Biochemist: A tyrosine on one of the target's helices faces this nanobody. What are the two proteins?

The target is a helicase C-terminal domain protein from Lactobacillus: MIKQIKQILDMKKPLLIFVPRIKELPAYEEYISSIFKASKIVSVYAGDKDRQAKVASFRKREIDILLTTTILERGVTFKHVQVIVIAADDPIYNTPSLVQIAGRVGRSADDRDGLVLFCYHKYTKSIREAMRQIRMMNR

The starting nanobody is: EVQLVESGGGLVQTGDSLRLSCAASGSISNILAMAWFRQAPGKQRELVARVFIDDIKNYADFAKVRFTISRDTAKQTVYLQMSSLRPEDTAVYYCAVRTPSERYWGQGTQVTVSS

The predicted pose of the binder on its target:
Amino acid sequence: MIKQIKQILDMKKPLLIFVPRIKELPAYEEYISSIFKASKIVSVYAGDKDRQAKVASFRKREIDILLTTTILERGVTFKHVQVIVIAADDPIYNTPSLVQIAGRVGRSADDRDGLVLFCYHKYTKSIREAMRQIRMMNR
Amino acid sequence: EVQLVESGGGLVQTGDSLRLSCAASGSISNILAMAWFRQAPGKQRELVARVFIDDIKNYADFAKVRFTISRDTAKQTVYLQMSSLRPEDTAVYYCAVRTPSERYWGQGTQVTVSS
Repeated sequence: MIKQIKQILDMKKPLLIFVPRIKELPAYEEYISSIFKASKIVSVYAGDKDRQAKVASFRKREIDILLTTTILERGVTFKHVQVIVIAADDPIYNTPSLVQIAGRVGRSADDRDGLVLFCYHKYTKSIREAMRQIRMMNR
Repeated sequence: EVQLVESGGGLVQTGDSLRLSCAASGSISNILAMAWFRQAPGKQRELVARVFIDDIKNYADFAKVRFTISRDTAKQTVYLQMSSLRPEDTAVYYCAVRTPSERYWGQGTQVTVSS
């Protein structure tokens, strides 16, 4: 994971990181911020009163990494955005949710080769099926 | 119930070295980081050093040269090697363990550095 984050940041591409639960955002934000001290890192969740401003700043490339528990605005594309899913084997994620998350990257005409990385300890059926569907959709 | 138990504190002289140890009494799932904090009388608790599960380490500026953090993953144990100790290092040193959902603290061990 950390190696891939470094590569994305070196390419000057925006990074969207999915975290399973709101409760876990502070821990992951602290972890990533402690490693990538020069990068602007912000977290957002569904009930966040600053959500629209944070998403706007991310779209303007004023934020390098946006940590989120939720699919952000529907119908809004994030050009050149790269996607990482932390704990993609967590029971909160199923095949439909992983495919929907991955679609944030593969839907832009300008970023057909965007990265989607699933981080996991167990290679679940949900992850396998999601990857199969994503590959079919990107053909 | 998991307890963190610190050891290795004590009274030493300026220039001495100490090695602090901290072990978890039970199994902690999904450890993200292990750390040492310190609190001197009348001051706020501050980070000394932290080691993440991937062995990436952070040090406070005062600790970068003189202190080394390490861990033993097999034993859920974290160490702080302190060298060239100064009176300003006098504090209670606390072990901490971070998971995505929880933070665990030890009771602390006193380190006193006399001139």

Structural biologist: That tyrosine is target Y31, which the nanobody's CDR2 meets, while CDR1 and CDR3 lie near target A27 and Y28. Numbering is sequential along each chain, and all mutations are in the nanobody. Every structure and binding effect here comes from prediction, not experiment.

Biochemist: Does I56L/R98N raise, lower or preserve binding?

Structural biologist: It lowers predicted binding sharply. In the starting design, our incumbent, I56 in CDR2 rests on target I35, and R98 in CDR3 on target A27. Asparagine may be too short and polar to cover that alanine, but the variant has no reliable pose to check.

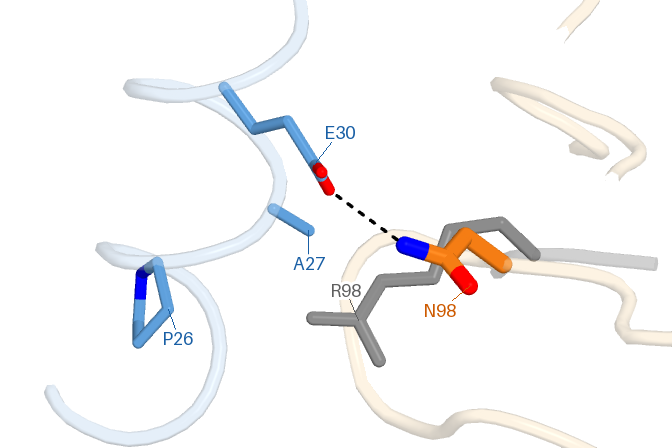
R98N near target P26, A27 and E30, with the old side chain gray, the new one orange and target residues blue. Throughout, dashed lines are the polar contacts of just the one model drawn; only those that persist from model to model count as bonds in the text.

Biochemist: What does D54H/P100R do to affinity?

Structural biologist: It greatly reduces predicted affinity. D54 hydrogen-bonds to target Y31, and P100 sits against target E24 and Y28. The variant cannot be placed confidently; losing either the carboxylate or the rigid proline could be responsible.

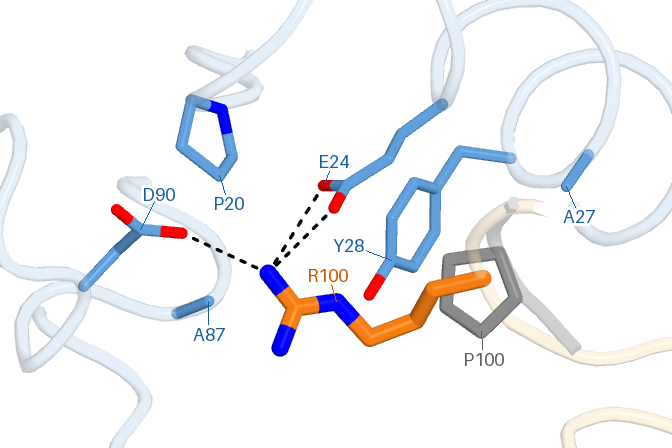
P100R near target E24, A27 and Y28.

Biochemist: Is D54N/R98L a weaker or stronger partner?

Structural biologist: Much weaker, the prediction says, with no dependable pose. Asparagine keeps aspartate's size but probably accepts a hydrogen bond from target Y31 less well, while leucine removes the charge beside target A27. This pair alone cannot separate the two.

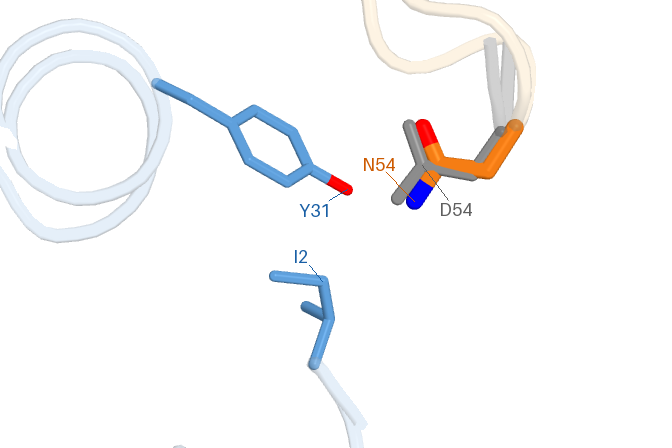
D54N, overlaid on the earlier pose, near target I2 and Y31.

Biochemist: How does L32V/F52D affect recognition?

Structural biologist: Predicted recognition suffers badly. L32 in CDR1 covers target A27 and Y28, and F52 in CDR2 lies against target Y31 and S34. No convincing pose emerges, plausibly because valine reaches less far and aspartate puts charge where an aromatic ring fitted.

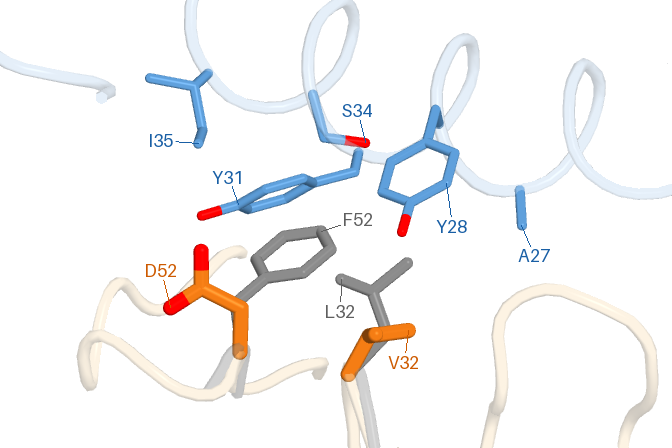
L32V/F52D, overlaid on the earlier pose, near target A27, Y28, Y31 and S34.

Biochemist: What happens to binding with F52V/D54S?

Structural biologist: It is predicted to go down. Both original side chains touch target Y31, and both replacements are smaller. They may leave the tyrosine poorly covered, though the variant's placement is uncertain.

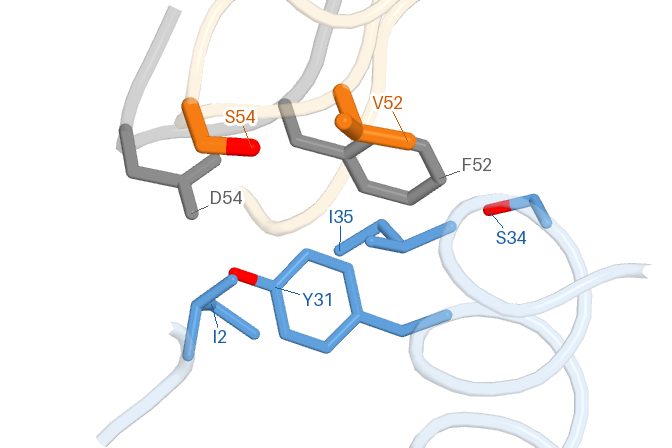
F52V/D54S near target Y31, S34 and I35.

Biochemist: Does N58Y/E102Q raise or lower binding?

Structural biologist: It lowers modelled binding substantially. N58 in CDR2 hydrogen-bonds to target S34, whereas E102 in CDR3 has no consistent contact. A bulky tyrosine might not fit the amide's place, but without a trustworthy pose that remains a guess.

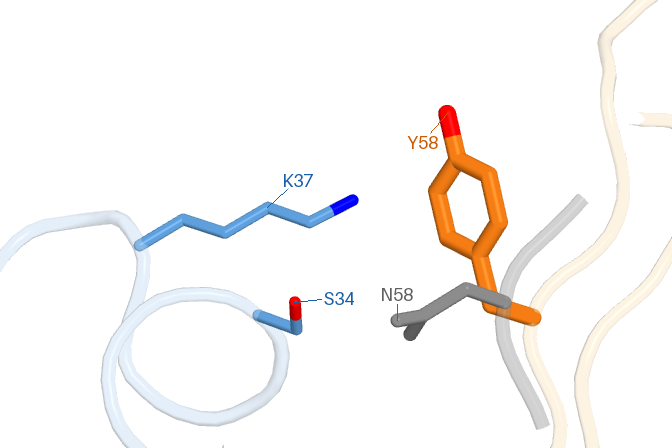
N58Y near target S34 and K37.

Biochemist: What does D54E/R98L do to affinity?

Structural biologist: It raises predicted affinity, and this variant becomes the incumbent. E54 keeps the hydrogen bond and packing with target Y31 and also reaches target I2. L98 lies against target A27 and E30, and F52 gains contact with target I35. D54N/R98L differs only at 54, so glutamate clearly beats asparagine there, presumably through charge and reach. Leucine's own contribution is not isolated.

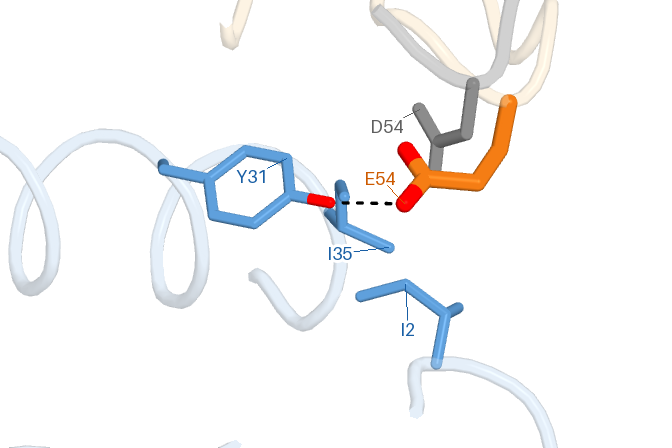
D54E near target I2, Y31 and I35.

Biochemist: Is I53N/L98S a weaker or stronger partner than this incumbent?

Structural biologist: Far weaker, as modelled. Position 53 only grazes target Y31 with either side chain. Serine at 98 loses leucine's contacts with target A27 and E30, and E54 stops packing against target Y31. That suggests 98 needs nonpolar bulk, though I53N may contribute.

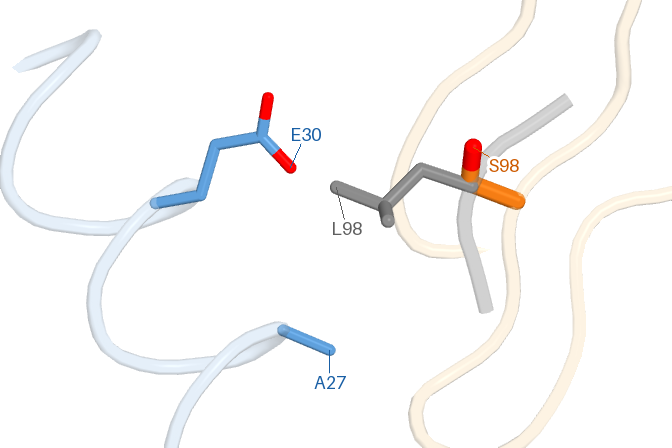
L98S near target A27 and E30.

Biochemist: How does N30I/P100Y affect recognition?

Structural biologist: Recognition is predicted to suffer greatly. N30 in CDR1 only brushes target H121, while P100 fits against target E24 and Y28. Tyrosine could crowd that spot or loosen CDR3, but the variant finds no reliable pose.

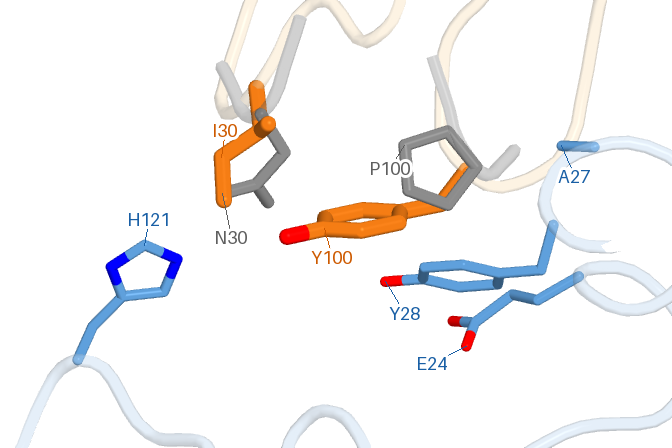
N30I/P100Y near target E24, Y28 and H121.

Biochemist: What happens to binding with I56V/R103N?

Structural biologist: It likely goes down, by the prediction. V56 still touches target I35, but N103 in CDR3 loses arginine's salt bridge to target E30. L32 also comes off target Y28, and L98 off target E30. The bridge may steady neighbouring contacts, although the smaller valine could share the blame.

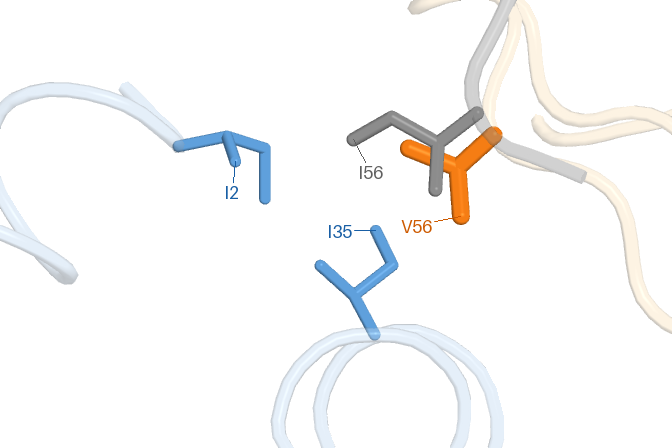
I56V near target I2 and I35.

Biochemist: Does L32T/I53V/P100V raise, lower or preserve binding?

Structural biologist: It lowers computed binding steeply, leaving no credible pose. In the incumbent, L32 spans target A27, Y28 and Y31, I53 skims that last tyrosine, and P100 meets target E24 and Y28. Shorter, polar threonine and the loss of proline could both disturb the packing around target Y28.

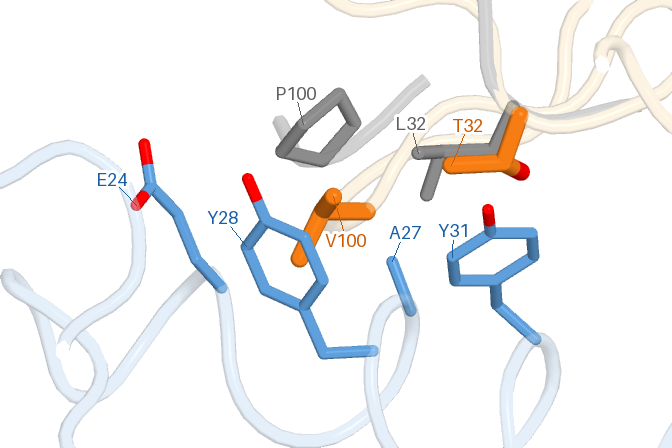
L32T and P100V, overlaid on the earlier pose, near target E24, A27, Y28 and Y31.

Biochemist: What does E54G/I56F do to affinity?

Structural biologist: It cuts predicted affinity heavily. Glycine gives up glutamate's hydrogen bond to target Y31 and its packing on target I2 and Y31. F56 still contacts target I35, so the missing glutamate is the likelier cause, though the larger ring might also fit poorly.

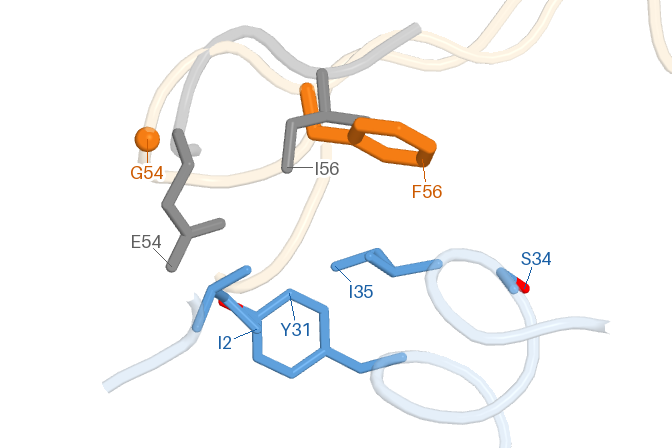
E54G/I56F near target I2, Y31 and I35.

Biochemist: Is A33I/N58Q/T99I a weaker or stronger partner?

Structural biologist: Stronger, the prediction indicates, so it becomes the incumbent. I33 in CDR1 reaches target Y31, where alanine made no steady contact, and I53 now packs there too. N58 had come to only skim target S34 and K37; the longer Q58 hydrogen-bonds to that serine's backbone. Position 99 just grazes target A27 either way. Nanobody R50, however, loses its salt bridge to target E30 and sits near the like-charged target K37. The new contacts seem to outweigh that, but no single mutation can take the credit.

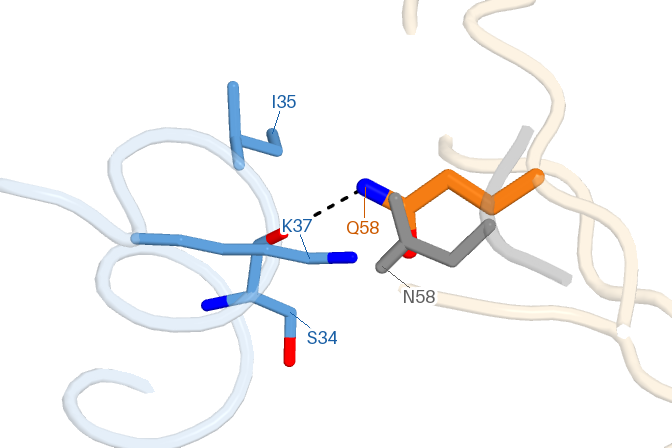
N58Q near target S34, I35 and K37.

Biochemist: How does I33S/P100F affect recognition?

Structural biologist: Modelled recognition suffers severely, and the pose is unresolved. Serine removes the nonpolar bulk against target Y31, while phenylalanine replaces the proline beside target E24 and Y28. Each proline replacement so far has fared badly, though always alongside other mutations.

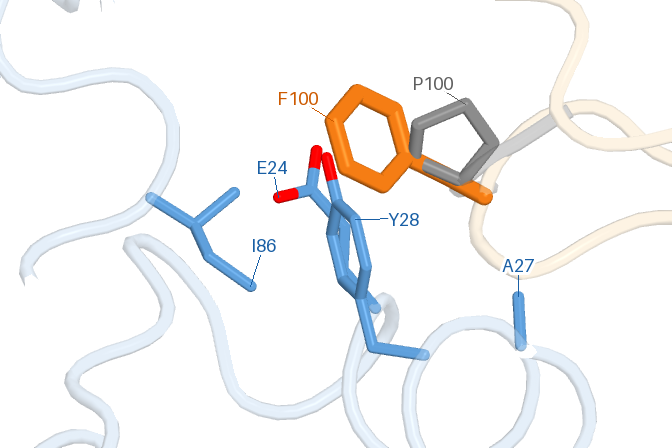
P100F, overlaid on the earlier pose, near target E24, A27 and Y28.

Biochemist: What happens to binding with E54V/L98I?

Structural biologist: It is expected to fall a long way. Valine cannot supply glutamate's hydrogen bond to target Y31, and isoleucine branches closer to the backbone than leucine, perhaps spoiling the fit on target A27 and E30. With no confident placement, both explanations are tentative.

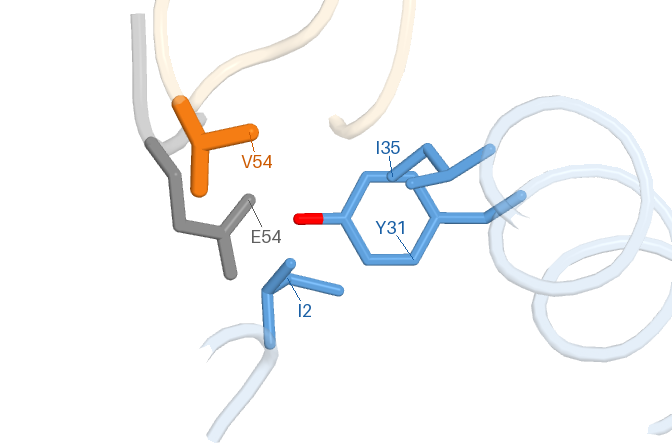
E54V near target I2, Y31 and I35.

Biochemist: Which design is best overall?

Structural biologist: The one carrying A33I/D54E/N58Q/R98L/T99I. It is predicted to bind far better than the start, with moderate confidence in its interface.

Its sequence is: EVQLVESGGGLVQTGDSLRLSCAASGSISNILIMAWFRQAPGKQRELVARVFIEDIKQYADFAKVRFTISRDTAKQTVYLQMSSLRPEDTAVYYCAVLIPSERYWGQGTQVTVSS

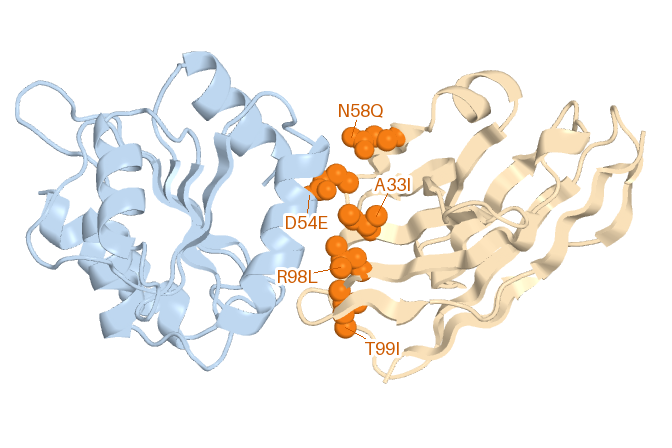
The final complex, with the target pale blue, the nanobody pale orange and side chains that differ from the start as orange spheres.

Biochemist: What does this target want from a binder?

Structural biologist: The predictions favor surrounding target Y31 with nonpolar side chains, here L32, I33, F52 and I53, with glutamate at 54 to hydrogen-bond to it. They favor isoleucine at 56 against target I35, leucine at 98 against target A27 and E30, and proline at 100 against target E24 and Y28. Among polar contacts, R103 pairs with target E30, Q58 bonds to the target S34 backbone, and N30 now bonds to target H121.

They disfavor shrinking the nonpolar side chains or making them polar, removing the carboxylate at 54, replacing P100 and breaking the R103 salt bridge. Since mutations always came in combination, most of these preferences are inferences.